The target is an alkaline proteinase inhibitor/outer membrane lipoprotein Omp19 domain-containing protein from Pseudomonadota. Its site consists mostly of loops, with contributions from strand and helix, and the binder is a 116-residue nanobody.

Target sequence: MPTDAWVGQWNGPEGTFLKVAGSHGTYDLTLSNLDGPRSFKGTADGDTIRFERDGKPQVLRATNGEGTGMKWLADKTECLVVAPGEGFCRE

Starting nanobody: QVQLVESGGGLVRTGGSLRLSCAASGSLSEYYLFKWYRQAPGLQREWIATIYRRRSNKYASSVEGRFTGSRENEETVYLYLNNLEPEDTAVYYCEVRNIVTGDSYWGQGTQVTVSS

Numbering runs sequentially along each chain and follows no antibody scheme. At the start, the binder's recognition loops, CDR1, CDR2 and CDR3, converge on target Leu34. Binder Lys35 and Arg97 form salt bridges with target Glu14, while binder Arg53 and Arg54 pair with target Asp35. All structures and outcomes here are computed predictions, not measurements. Each step modifies the best design so far, called the current lead.

Swap in Thr101Val and the nanobody ends up a weaker predicted binder. Either side chain at this CDR3 position only grazes target Lys71. Nearby, binder Val100 loses its packing against target Gly85 and binder Tyr31 meets target Pro84, so the cost of replacing a hydroxyl with a methyl may be indirect.

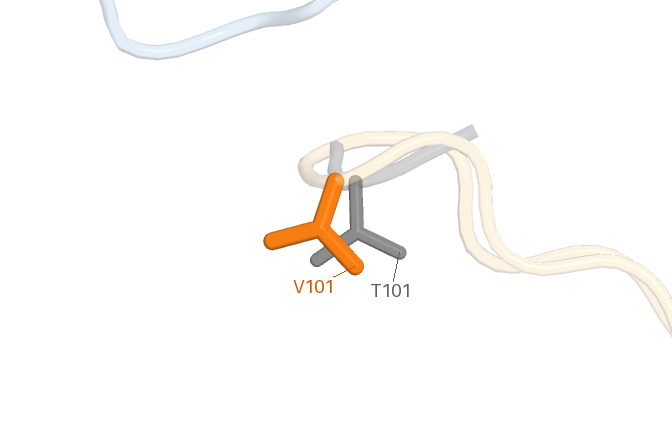
Thr101Val is shown with the old side chain gray and the new one orange; target residues, blue in close-ups, are too distant to appear here. Throughout, dashed lines are the polar contacts of just the one model drawn; the discussion ignores those that don't recur across predictions.

Predicted binding strength for the Ile99Arg variant is far lower than for the current lead. In CDR3, Ile99 rests against target Pro13, Glu14 and Leu34. With arginine no reliable complex emerges, which suggests that a long, charged side chain cannot replace this packing, even beside a glutamate.

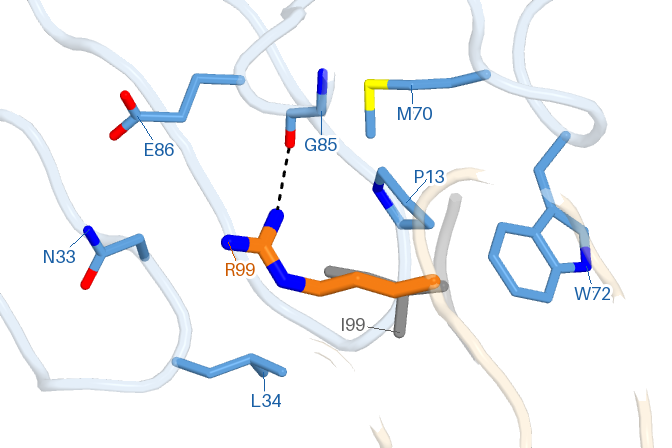
Ile99Arg is shown among target residues including Pro13, Leu34, Met70 and Trp72.

The computed verdict on Arg55Gln is that binding holds about steady. This CDR2 arginine hydrogen-bonds to target Ser32 and the backbone of Gly15 and Asn33, and lies against Leu34 and Gly36. Glutamine keeps only the Asn33 and Gly36 contacts, so the others apparently add little net benefit. The substitution is not adopted.

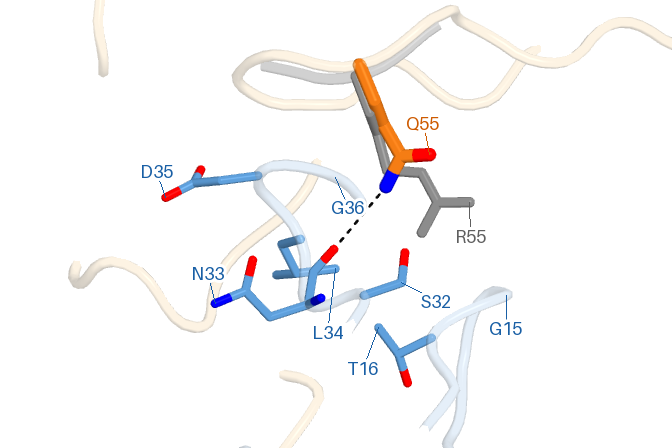
Arg55Gln is shown beside target Gly15, Thr16 and the stretch from Ser32 to Gly36.

Thr101Ile is expected to weaken the complex. Like valine, isoleucine only brushes target Lys71, and the binder again trades its contact with target Gly85 for one with Pro84. The pair of results suggests that this peripheral position suits polar threonine better than a branched hydrocarbon.

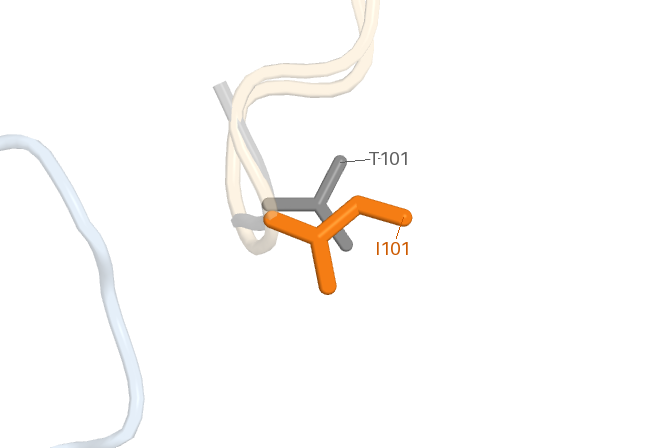
Thr101Ile is shown with no target residue close enough to draw.

With Tyr52Val swapped in, the binder ends up far weaker in prediction. Tyr52 of CDR2 hydrogen-bonds to the backbone of target Glu14 and leans on Leu34. Valine has neither the hydroxyl nor the reach of the ring, a plausible reason why the variant cannot be placed with confidence.

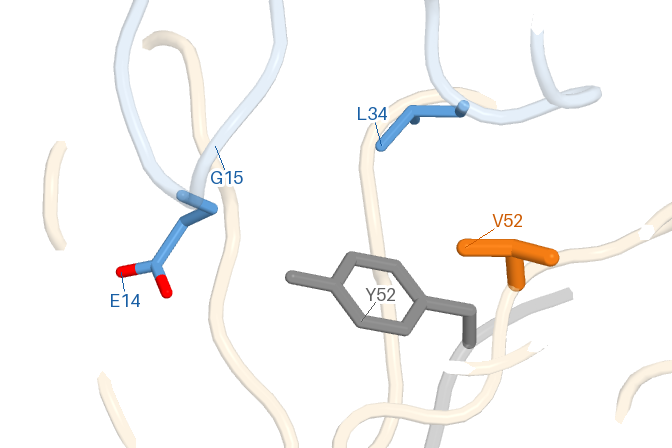
Tyr52Val is shown with target Glu14, Gly15 and Leu34.

Modelled binding for Glu30Asp/Tyr31Arg/Ile99Leu/Gly102His is far weaker than for the current lead. Binder Glu30 and Tyr31 in CDR1 and Gly102 in CDR3 only skirt the target, whereas Ile99 is well packed. The variant has no dependable binding geometry, and this step alone cannot apportion blame.

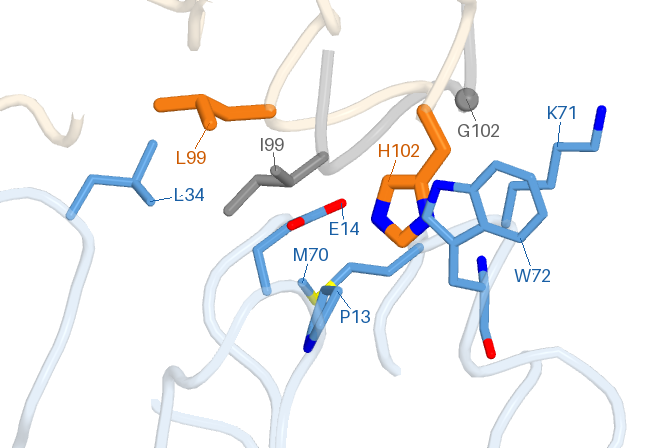
Ile99Leu and Gly102His are laid onto the earlier design's pose, near target Pro13, Leu34, Lys71 and Trp72.

For Lys35Asn/Arg54Lys/Lys58Thr/Ile99Asn, the verdict is much worse predicted binding. The set removes the CDR1 charge paired with target Glu14, alters a CDR2 partner of target Asp35, shortens a side chain near target Gly15 and makes binder position 99 polar. Any of these could contribute to the lack of a credible complex.

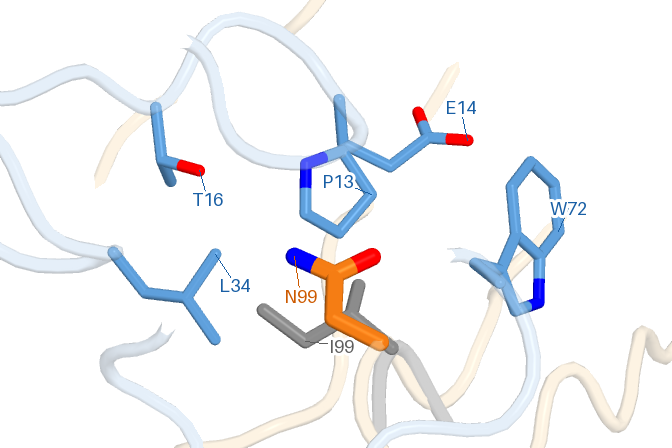
Ile99Asn is shown with target Pro13, Glu14, Thr16, Leu34 and Trp72.

Ile99Leu alone is expected to weaken the complex greatly. Leucine still meets target Pro13, Glu14 and Leu34. Elsewhere, binder Tyr31 and Arg97 gain packing on target Pro84 and Trp72 respectively, and the contact with target Gly85 lapses. These shifts do not explain so large a loss, although isoleucine's branching next to the backbone may help shape CDR3.

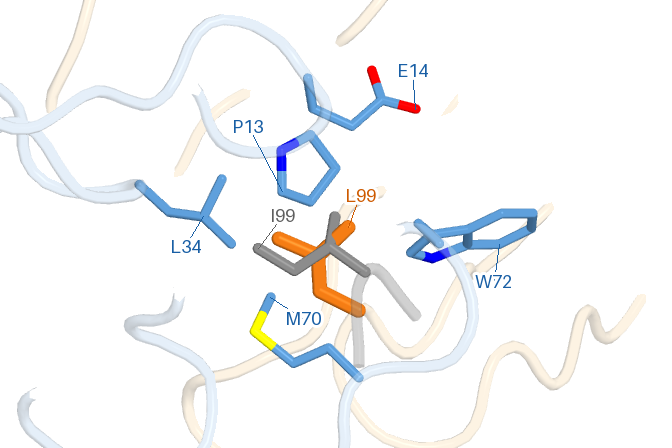
Ile99Leu is shown with target Pro13, Glu14, Leu34, Met70 and Trp72.

Swap in Lys58Glu and the modelled binding ends up weaker. Lys58, in CDR2, makes glancing contact with target Gly15, while glutamate makes none that persists. Reversing a charge near a site bearing Glu14 and Asp35 may be electrostatically unfavorable.

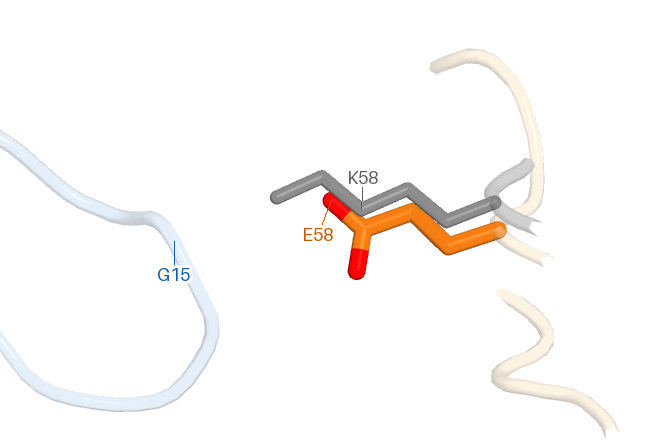
Lys58Glu is shown with target Gly15.

Computed affinity for Leu33Thr/Tyr52Phe/Arg53Glu/Arg55Leu falls far below that of the current lead. The original CDR1 and CDR2 residues all touch target Leu34, and the variant finds no trustworthy placement. Turning Arg53, a salt-bridge partner of target Asp35, into an acid is one possible cause, but it is not tested alone.

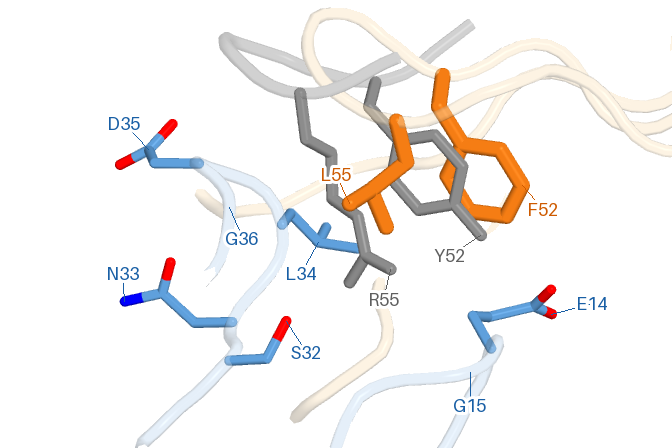
Arg55Leu and Tyr52Phe are shown with target Glu14, Gly15 and Ser32 through Gly36.

The verdict on Ser29Asn/Tyr31His/Arg55Pro/Ser56Pro is improved predicted binding. Binder positions 29 and 56 have no lasting target contact before or after, and His31 is as marginal as the tyrosine it replaces. Pro55 gives up the arginine's contacts, and binder Ile99 loses target Pro13. The contacts therefore do not explain the gain. Adjacent prolines might stiffen CDR2 in a useful shape, but no single substitution can be credited. All four pass into the new lead.

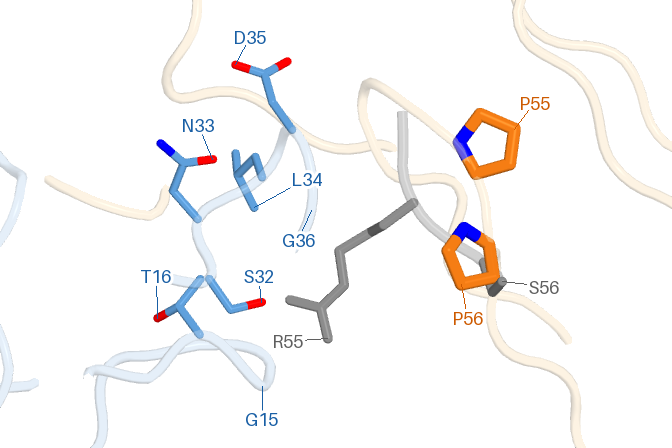
Arg55Pro and Ser56Pro are shown near target Gly15, Thr16 and Ser32 through Gly36.

Gly102Ala is expected to strengthen the complex. Glycine at this CDR3 position scarcely reaches the target's helical Lys71 and Trp72, whereas alanine packs against both. The added methyl probably fills a small gap and may also restrain the loop. Ala102 is carried forward.

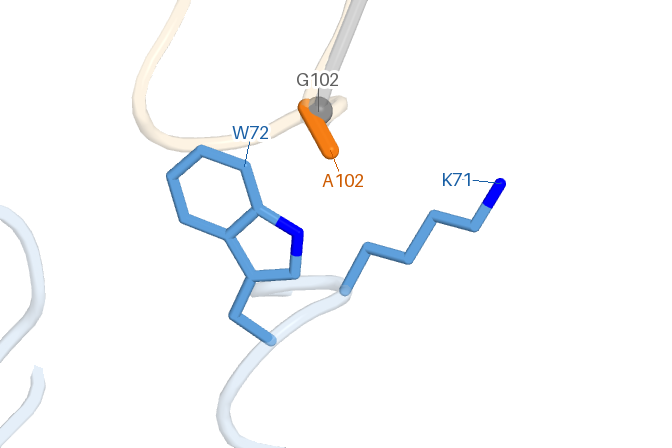
Gly102Ala is shown with target Lys71 and Trp72.

Introduce His31Asp/Tyr32Ser/Val100Ile/Ala102Gly and the binder ends up weaker in prediction. Ile100 preserves valine's backbone hydrogen bond to target Lys71 and its packing on Gly85. In CDR1, Asp31 loses faint contacts with target Pro84 and Gly85, while position 32 stays marginal. The return to glycine gives up close packing on target Lys71 and Trp72, which, given the preceding step, probably contributes.

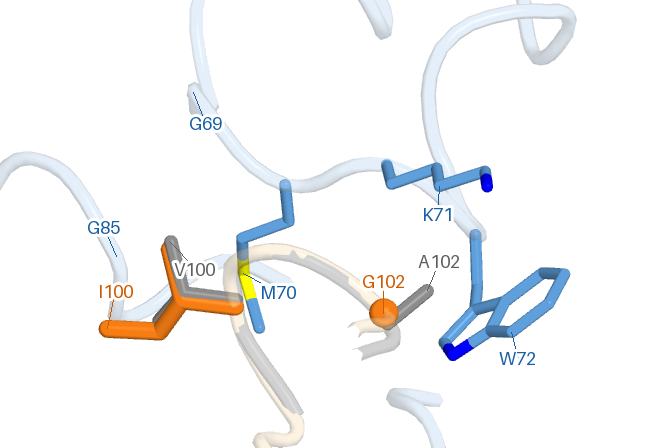
Val100Ile and Ala102Gly are shown with target Gly69 through Trp72 and Gly85.

Predicted binding strength for Tyr52Phe is lower than for the current lead. The ring still rests on target Leu34, but the hydrogen bond to the backbone of target Glu14 disappears with the hydroxyl. The larger penalty for valine, though seen in an earlier background, suggests that ring and hydroxyl both contribute.

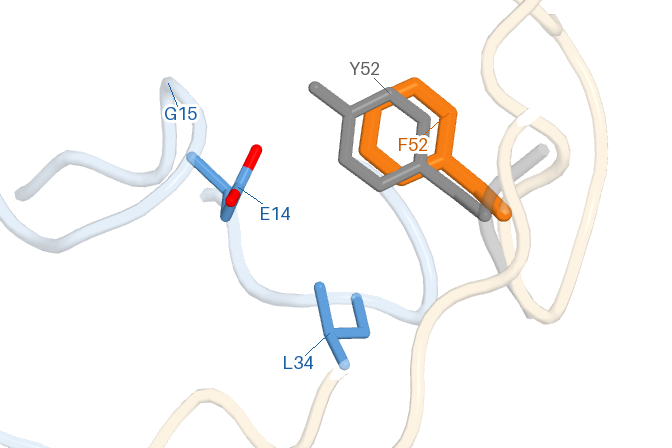
Tyr52Phe is shown with target Glu14, Gly15 and Leu34.

For Leu33Phe, the computed verdict is improved binding. This CDR1 residue keeps its contacts with target Glu14 and Leu34 and now reaches Trp72, so the larger ring appears to bridge the loop and helical parts of the site. Binder His31 gains packing on target Pro84, and binder Ile99 exchanges target Glu14 for Pro13. The gain comes despite the loss of binder Arg97's salt bridge and of packing on target Gly85. Phe33 joins the current lead.

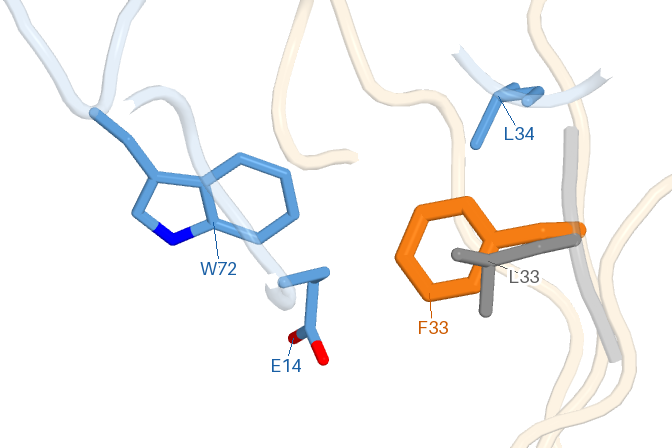
Leu33Phe is shown with target Glu14, Leu34 and Trp72.

Tyr32Lys is expected to weaken the complex severely. Both side chains merely skim target Leu34, but with lysine the neighboring binder residue Phe33 loses its contact with target Trp72. The tyrosine may support the CDR1 conformation that positions that ring.

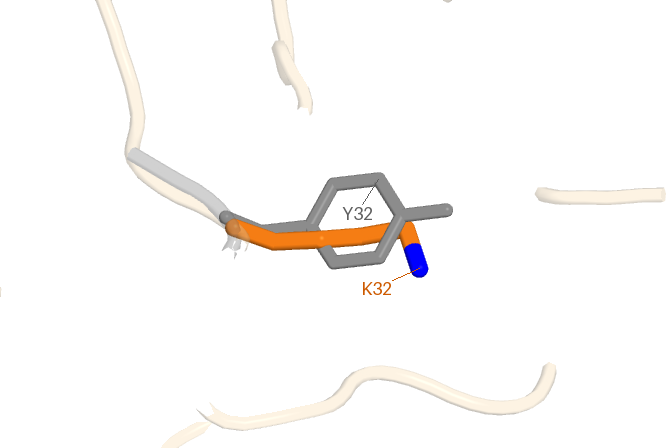
Tyr32Lys is shown with no target residue within drawing distance.

Swap in Phe33Glu and the nanobody ends up a far weaker predicted binder. The ring that spans target Glu14, Leu34 and Trp72 gives way to a carboxylate, and no reliable arrangement remains. Lost hydrophobic packing and repulsion from target Glu14 are both plausible causes.

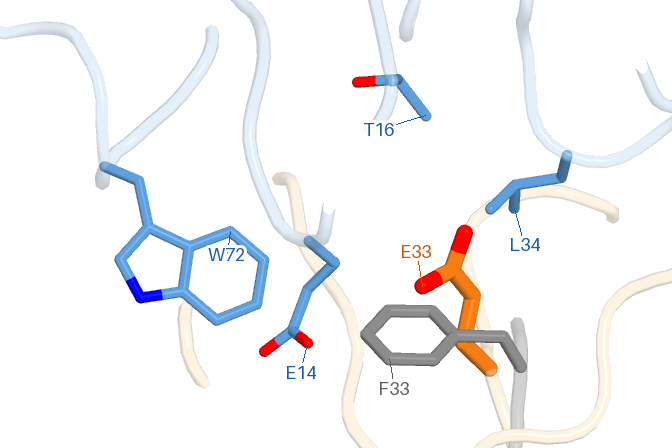
Phe33Glu is laid onto the earlier design's pose, with target Glu14, Thr16, Leu34 and Trp72.

Modelled affinity for Glu30Trp/Phe33Lys/Arg54Lys/Ala102Val is far lower than for the current lead. The set adds bulk at the CDR1 margin, replaces the bridging ring with a charge, alters a partner of target Asp35 and enlarges the residue facing target Lys71 and Trp72. The bound geometry is uncertain, and the effects cannot be separated.

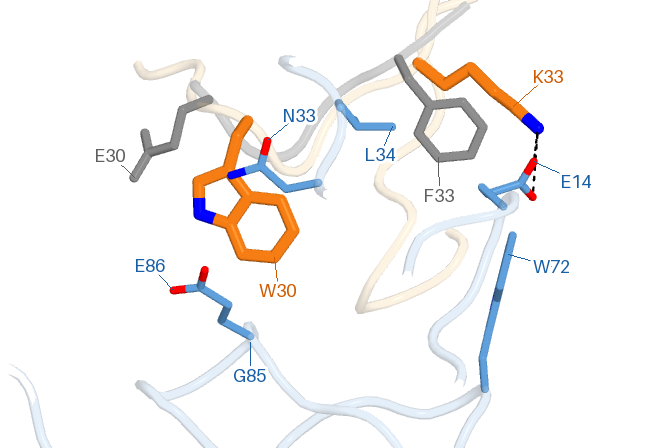
Phe33Lys and Glu30Trp are shown with target residues including Glu14, Leu34, Trp72 and Gly85.

The best design overall carries Ser29Asn/Tyr31His/Leu33Phe/Arg55Pro/Ser56Pro/Gly102Ala. It is predicted to bind far better than the starting nanobody, and its interface is modelled with confidence.

Final nanobody: QVQLVESGGGLVRTGGSLRLSCAASGSLNEHYFFKWYRQAPGLQREWIATIYRRPPNKYASSVEGRFTGSRENEETVYLYLNNLEPEDTAVYYCEVRNIVTADSYWGQGTQVTVSS

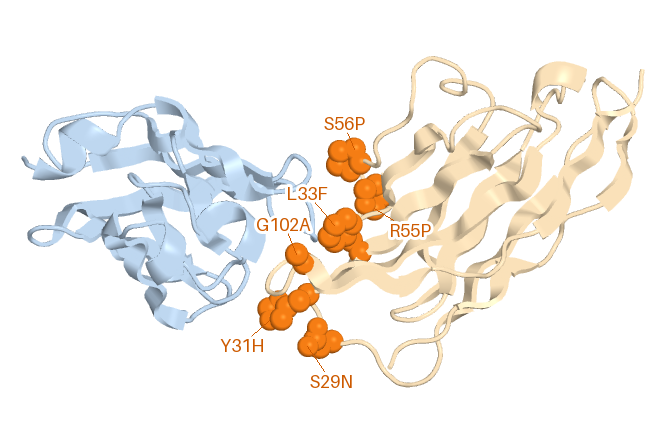
The whole final complex is shown with the target pale blue, the binder pale orange and the side chains that differ from the start as orange spheres.

The predictions favor a binder that covers target Leu34 and Trp72 with closely fitted nonpolar side chains: phenylalanine at 33, isoleucine specifically at 99, and a small alanine at 102 against the helix. Polar contacts surround this patch. Binder Tyr52 and Lys35 engage the backbone and charge of target Glu14, binder Arg53 and Arg54 pair with target Asp35 and bond to the backbone of Leu34, and binder Val100 bonds backbone to backbone with target Lys71. Arginine at binder position 55 appears dispensable, and prolines at 55 and 56 are favored as part of a group of substitutions.

The predictions disfavor glutamate at binder positions 33 and 58, arginine or even leucine at 99, and loss of the hydroxyl or ring at 52. They also favor keeping Tyr32 over lysine and Thr101 over valine or isoleucine, even though both residues lie at the very edge of the interface.